The target was UPF0102 protein A3J42_04385.

Target sequence: MTDRKSLGRKGEDIACKALKRDRYKIVEKNYRCRQGEIDIIAEDKGKVLCFVEVKAKSSTGFGLPEEAVTRRKQSKIQAAAFSYIESKGLKSRAMRFDVVSVDLVSLVSRIIKNAFDADM

Starting antibody Fv, numbered sequentially along each chain: VH: QVQLVQSGAEVKKPGASVKVSCKASGYTFTNHLMNWVRQAPGQGLEWMGDIAPLSGKTQYDKKFQGRVTMTRDTSISTAYMELSRLRSDDTAVYYCARATLTSGHAYTIDVWGQGTTVTVSS VL: DIQMTQSPSFLSASVGDRVTITCRASQGISYNLAWYQQKPEKAPKRLIYAADYLDSGVPSRFSGSGSGTEFTLTISSLQPEDFATYYCQQYYSTPWTFGQGTKLEIK

Modelled complex:
């Protein structure tokens, strides 16, 4: 019997390794606030602060297009990102929302840079 | 649709205070910064400060430090700017302006209120 | 504080002209530069952010360029509705600062 929390950590560990391989620097994992949560916070090339959603699947992995993060989930990620920026005094930093798609069966991952825009 | 609607024009005497309101609609008020910018007649734009509506944390231009207070009421999605000890050179149009995060970029102002004219005269 | 200096302060031009307005920052601001258009008795309207990103609904005759300390706004073929005052604004560090403005009038 596989613990769902353990599978989630496995997906995040795979995502962190993929990000590091693509030269991101991991800043923080599993940021939580009242408004939502962010799976991984990382820097791309030392300049862009990335708020990363990990989408881990144990399905067929047919090389499907990256599943869109729902607007409700995007809103929660955006709210958590604003909370993080405020708490750290980072409003002058360039920021981006990325997705890492992880297939837990094949262990293949794909980084989708700029996966959605901040809500207006 | 995102809107910022400001309170009406004010006429004040030197030494008084003014409090301008800015009611936000069409977006999540606590997810974006609120800025205040003024423009004296025939002059350019001057940033006064901002407030983060979630925490209420403020930053002010040193020019206004000690005279300006920016607040908000999150229950009615409204930001306020109060300027005290008014002088004739505080006569200006006062704008609220939302700053938002666009992916790949830093915060930047994207929406302005209609402006509030404050006239300070004897 | 970062000072923003626009050039020219005043410009007279005809419909159809190509117009260029420059903006210089007193220190490096990366791409953290926006351009606004303001018509008389109206609030400013953002045209461009991040130096060269055109806002939705802004005509393609508007373009921006530059990074670091020197930036330009170009109107490729001036239209009657483009006569306005134009401001650049840095958002790299607080206090956020605007250029003094460029008033564009019909010749």

No experiment stands behind these structures or binding outcomes; all are computed predictions.

The first mutation, heavy-chain p.Asp50Gln, was predicted to disfavor complex formation. In the starting design, which served as the template, Asp50 of CDR-H2 formed a salt bridge with target Lys91. Glutamine is polar but uncharged, so the lysine may have been left without a countercharge. The candidate could not be placed reliably on the target, and the template was kept.

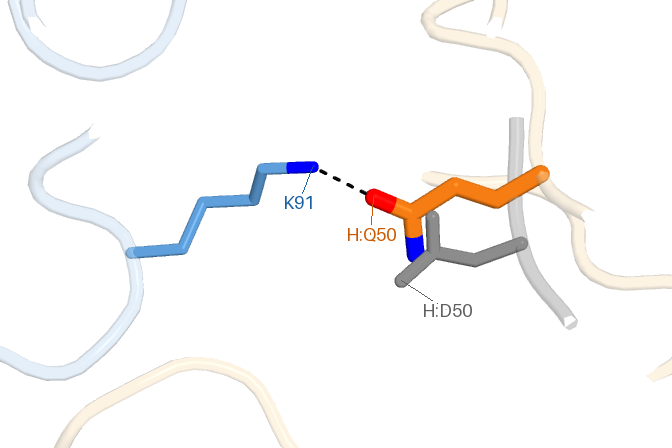
Heavy-chain p.Asp50Gln beside target Lys91, with the old side chain gray, the new one orange and the target blue. These views use one predicted model apiece and draw its polar contacts as dashes; the text counts only contacts that most of the models share.

The heavy-chain p.Tyr107Glu mutant was expected to bind less avidly than the template. Tyr107, in CDR-H3, rested against target Phe82, Ile85 and Lys91, and its backbone hydrogen-bonded to that of the lysine. No dependable arrangement emerged for the mutant, but a carboxylate would plausibly be a poor substitute for a ring on this largely nonpolar surface. Tyrosine stayed.

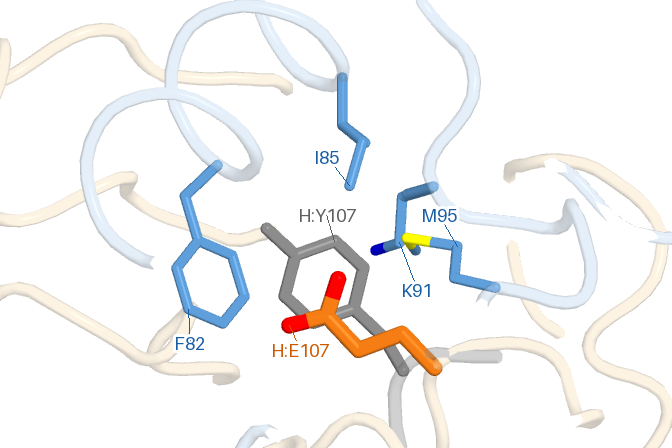
Heavy-chain p.Tyr107Glu with target Phe82, Ile85, Lys91 and Met95.

The computed binding call for heavy-chain p.Leu101Phe was a large gain. The CDR-H3 leucine had touched target Phe82, Met95 and Phe97; phenylalanine kept Met95 and Phe97 and exchanged Phe82 for Ile85. Elsewhere in the heavy chain, Asn31 reached target Gln78, Ala52 reached target Phe82, and Leu54 left target Ser83. The broader ring probably filled the hydrophobic space between the target's helix and strands more completely. This candidate became the template.

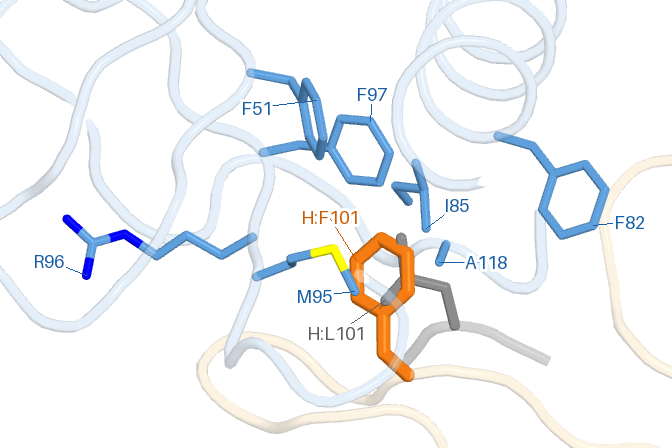
Heavy-chain p.Leu101Phe among target residues including Phe82, Ile85, Met95 and Phe97.

In the heavy-chain p.Tyr107Asn variant, the modelled hold on the target was far weaker. Asparagine preserved the backbone hydrogen bond to target Lys91 but gave up the packing against target Phe82, Ile85, Lys91 and Met95. Heavy-chain Asn31 and Leu54 also parted from target Gln78 and Phe82, respectively. The backbone bond was apparently insufficient without a large nonpolar side chain, and the mutation was dropped.

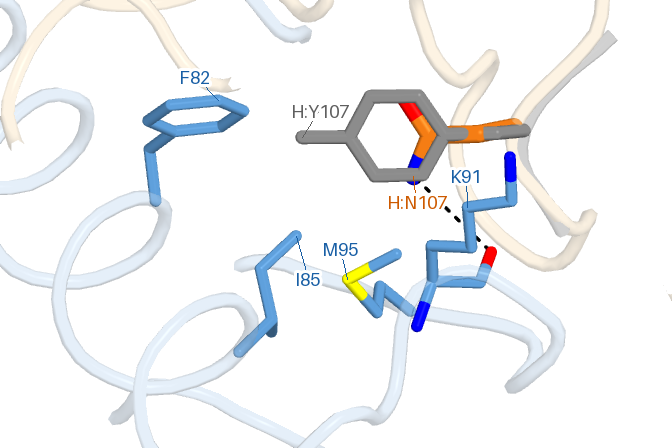
Heavy-chain p.Tyr107Asn with target Phe82, Ile85, Lys91 and Met95.

In silico, heavy-chain p.Asp50Trp sharply lowered predicted affinity. It removed the carboxylate paired with target Lys91 and put a bulky indole in its place. An uncompensated lysine and crowding were both possible causes, though no trustworthy structure was available to distinguish them. The template retained aspartate.

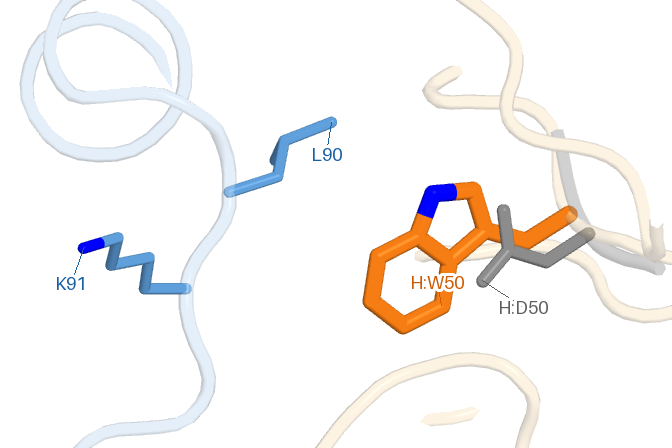
Heavy-chain p.Asp50Trp beside target Leu90 and Lys91.

The prediction flagged heavy-chain p.Leu33Phe as probably tighter than the template. There, the CDR-H1 leucine touched only target Phe82, whereas phenylalanine extended to Glu86 and Lys91 as well. Heavy-chain Leu54 regained target Ser83, while heavy-chain Asn31 lost target Gln78. Even charged residues offer methylene groups for a ring to lie against, which may explain the benefit. The mutation was carried forward.

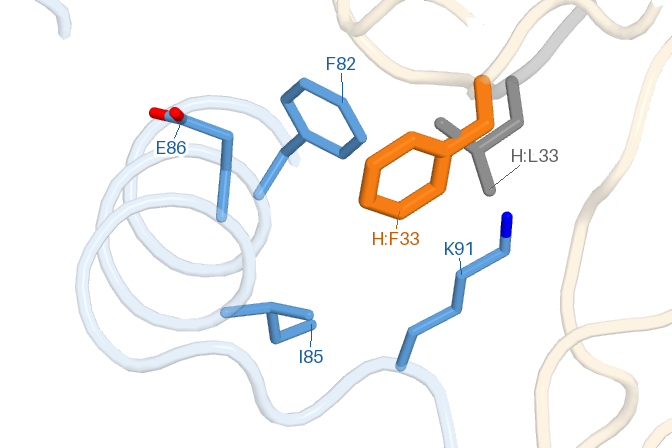
Heavy-chain p.Leu33Phe with target Phe82, Ile85, Glu86 and Lys91.

Heavy-chain p.Arg98Lys + light-chain p.Tyr91Asp was predicted to leave complex formation essentially unaffected. The CDR-H3 arginine had only grazed target Asp119, as the CDR-L3 tyrosine had target Ser92, and neither replacement made a lasting contact. A backbone hydrogen bond between light-chain Tyr92 and target Ser92 also disappeared. Both mutated positions seemed peripheral, and the pair was not adopted.

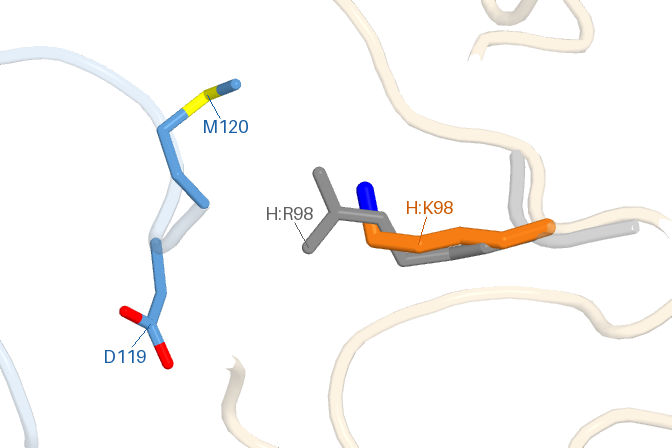
Heavy-chain p.Arg98Lys beside target Asp119 and Met120.

The heavy-chain p.Ala106Asp mutant was expected to bind far less avidly than the template. The CDR-H3 alanine lay against target Ser92; aspartate kept that contact, reached target Arg93 and hydrogen-bonded to the backbone of target Ala94. However, heavy-chain Tyr107 lost its backbone bond to target Lys91, and heavy-chain Phe33 left target Glu86. Accommodating a carboxylate here may have cost more than the added contacts repaid. Alanine stayed.

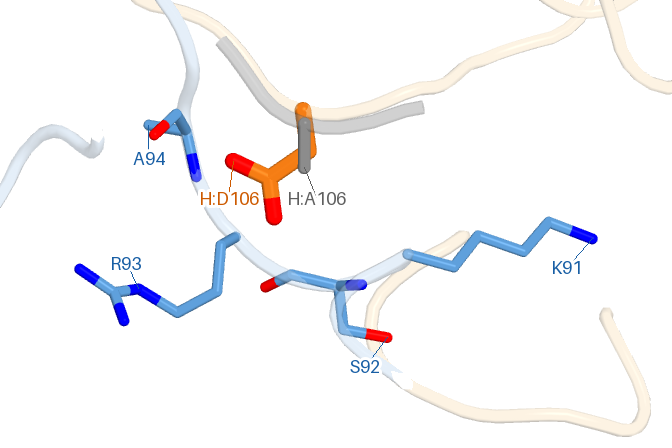
Heavy-chain p.Ala106Asp with target Lys91, Ser92, Arg93 and Ala94.

For light-chain p.Thr94Asp, the computed binding call was a gain. The CDR-L3 threonine had no persistent partner, but aspartate formed a salt bridge with target Lys91, already paired with heavy-chain Asp50. Light-chain Asn32 also acquired a hydrogen bond to the backbone of target Ser92. Better charge complementarity around the lysine was the likely cause, and this candidate became the template.

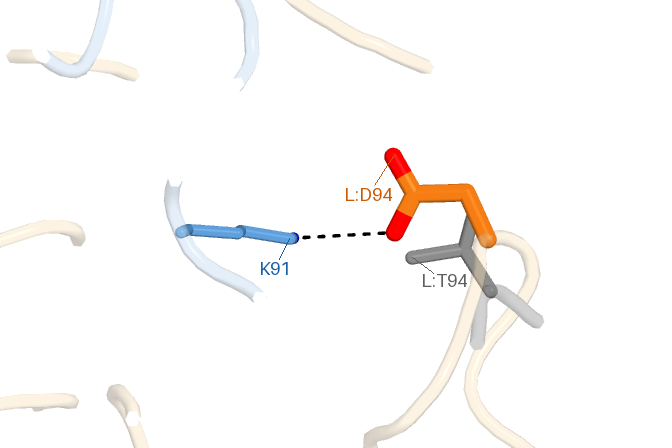
Light-chain p.Thr94Asp beside target Lys91.

In the heavy-chain p.Ala52Ser variant, the modelled hold was about unchanged. Serine preserved the packing of this CDR-H2 position against target Phe82 and Glu86 and added a hydrogen bond to the glutamate. Such a bond replaces bonds to water, so its net worth may have been small. The template stood.

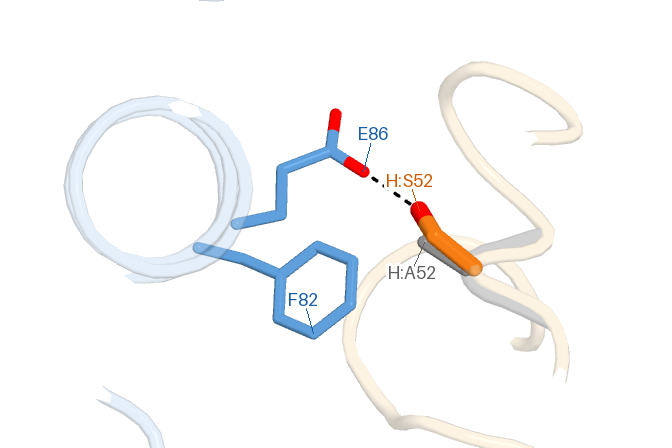
Heavy-chain p.Ala52Ser with target Phe82 and Glu86.

In silico, heavy-chain p.Ser55His did not appreciably alter predicted affinity. The CDR-H2 serine had hydrogen-bonded to target Glu86, whereas histidine simply leaned against it. Heavy-chain Phe33 lost touch with the same glutamate, and light-chain Asn32 lost its bond to target Ser92. Either the new packing compensated or those interactions mattered little. Serine was retained.

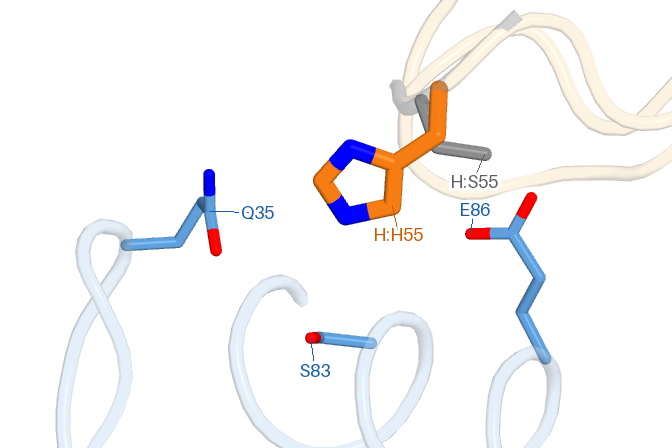
Heavy-chain p.Ser55His with target Gln35, Ser83 and Glu86.

The prediction marked light-chain p.Tyr91Ser as probably indistinguishable from the template. Both side chains merely brushed target Ser92, suggesting that this ring contributed little to recognition. Heavy-chain Tyr107 slipped away from target Phe82 without evident cost. The mutation was not kept.

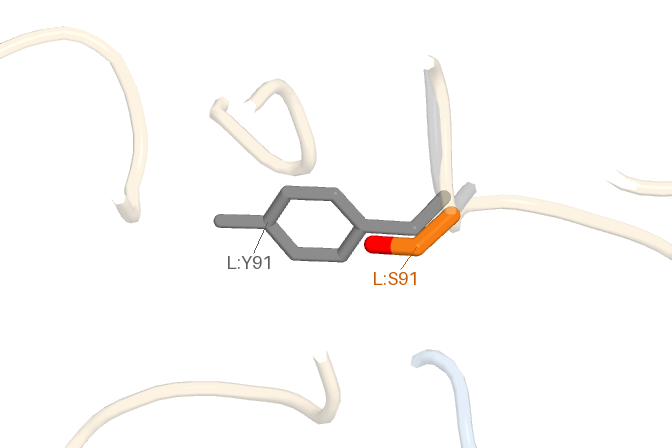
Light-chain p.Tyr91Ser, with no target residue near enough to be drawn.

Heavy-chain p.Ala52Ser + p.Thr102Pro was predicted to favor complex formation. Ser52 touched target Phe82 and hydrogen-bonded to Glu86, while Pro102 in CDR-H3, like the threonine before it, scarcely met target Met95. Heavy-chain Thr28 and Asn31 gained hydrogen bonds to the backbone of target Met120, and light-chain Asn32 lost its bond to target Ser92. Because serine alone had been neutral on this template, the gain appeared to require proline, by itself or with serine. Proline may have stiffened the loop, but its own contacts did not explain the result. Both mutations entered the template.

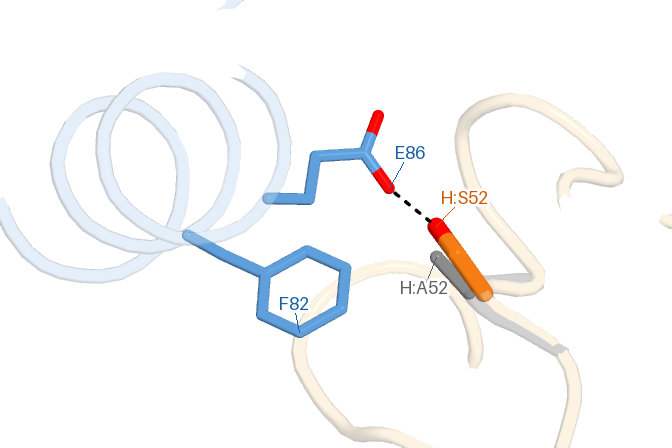
Heavy-chain p.Ala52Ser, one mutation of the pair, with target Phe82 and Glu86.

The heavy-chain p.Asp50Tyr mutant was expected to bind much as the template did. Tyrosine replaced the salt bridge to target Lys91 with packing, and the bonds from heavy-chain Thr28 and Asn31 to target Met120 lapsed. Unlike the glutamine and tryptophan candidates, this one carried light-chain Asp94, which may have supplied the countercharge; tyrosine may also simply have fitted better. Asp50 remained.

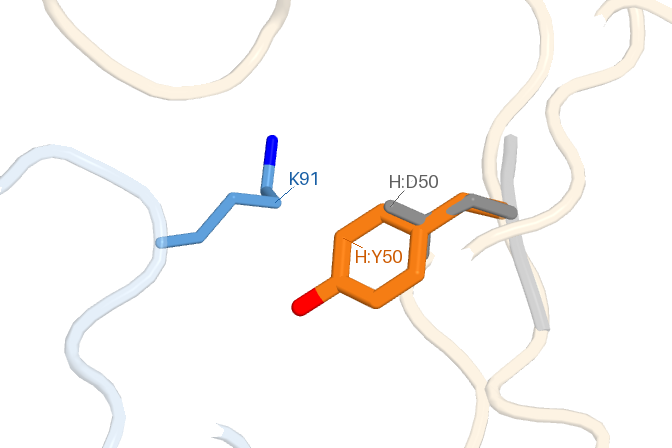
Heavy-chain p.Asp50Tyr beside target Lys91.

The computed binding call for heavy-chain p.Tyr107Phe was no real change. Phenylalanine reproduced the packing against target Phe82, Ile85, Lys91 and Met95 and the backbone bond to the lysine, although heavy-chain Asn31 and His32 withdrew from target Met120. Set beside glutamate and asparagine, this result implied that the ring mattered and the hydroxyl was dispensable. The template kept tyrosine.

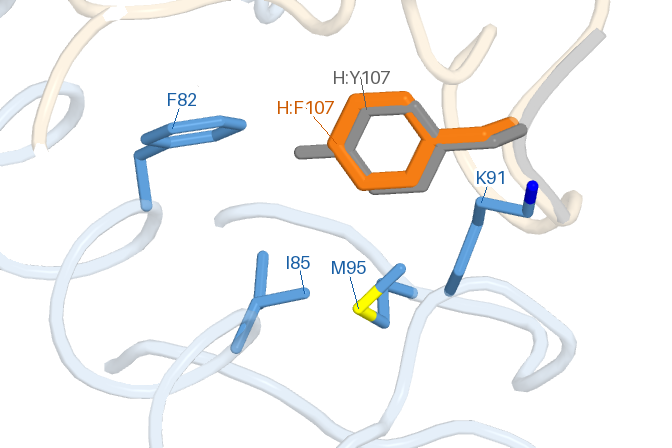
Heavy-chain p.Tyr107Phe with target Phe82, Ile85, Lys91 and Met95.

With heavy-chain p.Leu54Phe + p.Ala106Ser, the modelled hold stayed about the same. In CDR-H2, Phe54 kept the leucine's contacts with target Gln35, Phe82 and Ser83 but not Glu86. Ser106 lay against target Ser92 as alanine had. Both seemed tolerated, although opposing effects could have cancelled, and neither was carried forward.

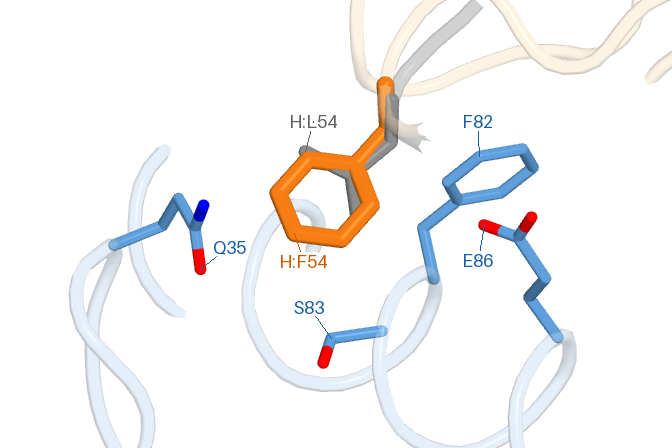
Heavy-chain p.Leu54Phe with target Gln35, Phe82, Ser83 and Glu86.

In silico, heavy-chain p.Ser52Phe lowered predicted affinity. The ring touched target Phe82 and Glu86 but could not reproduce serine's hydrogen bond. Heavy-chain Asn31, His32 and Phe101 gained contact with target Phe82, while heavy-chain Thr28 and Asn31 lost interactions with target Met120. Since alanine had matched serine without that hydrogen bond, excess bulk was the likelier cause. The mutation was dropped.

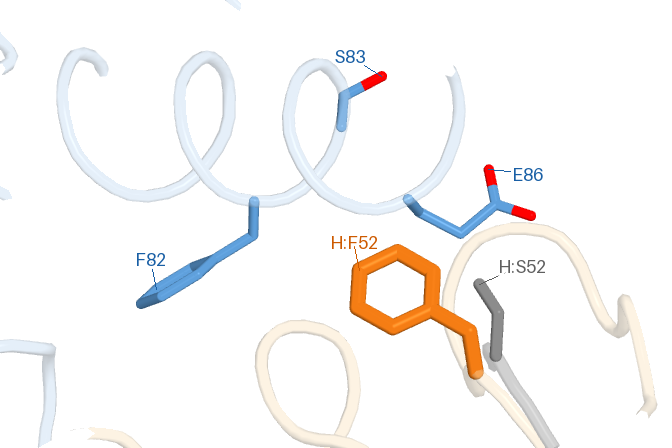
Heavy-chain p.Ser52Phe with target Phe82, Ser83 and Glu86.

The best design combined heavy-chain p.Leu33Phe + p.Ala52Ser + p.Leu101Phe + p.Thr102Pro with light-chain p.Thr94Asp. Its interface was modelled with confidence, and it was predicted to bind far better than the start.

Its sequence: VH: QVQLVQSGAEVKKPGASVKVSCKASGYTFTNHFMNWVRQAPGQGLEWMGDISPLSGKTQYDKKFQGRVTMTRDTSISTAYMELSRLRSDDTAVYYCARATFPSGHAYTIDVWGQGTTVTVSS VL: DIQMTQSPSFLSASVGDRVTITCRASQGISYNLAWYQQKPEKAPKRLIYAADYLDSGVPSRFSGSGSGTEFTLTISSLQPEDFATYYCQQYYSDPWTFGQGTKLEIK

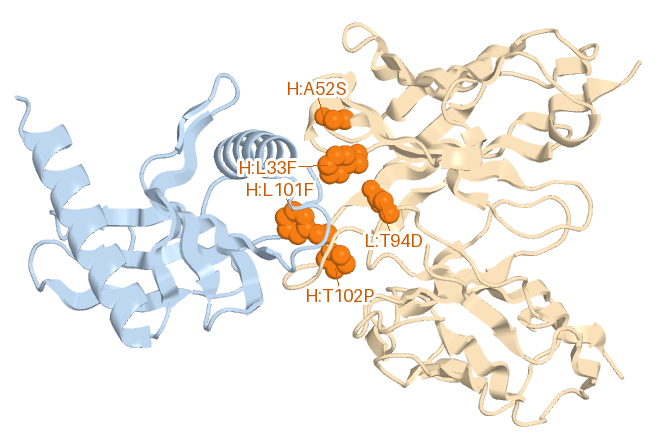
The whole final complex, with the target pale blue, the binder pale orange and side chains that differ from the start as orange spheres.

Taken together, the predictions favored aromatic side chains at heavy-chain positions 33, 101 and 107, covering target Phe82, Ile85, Met95, Phe97 and the flank of Lys91. They also favored negative charge beside that lysine, from heavy-chain Asp50 and light-chain Asp94; the only tolerated replacement of Asp50 was tyrosine, with Asp94 present. A small residue suited heavy-chain position 52, with serine best when accompanied by heavy-chain Pro102, and the CDR-H3 backbone lay hydrogen-bonded to target Lys91 and Met95. Heavy-chain positions 54, 55 and 98 and light-chain position 91 appeared permissive toward the residues tried. The predictions argued against leaving target Lys91 without an acidic partner and, in the heavy chain, against a bulky residue at 52, aspartate at 106, or a smaller polar side chain in place of the ring at 107.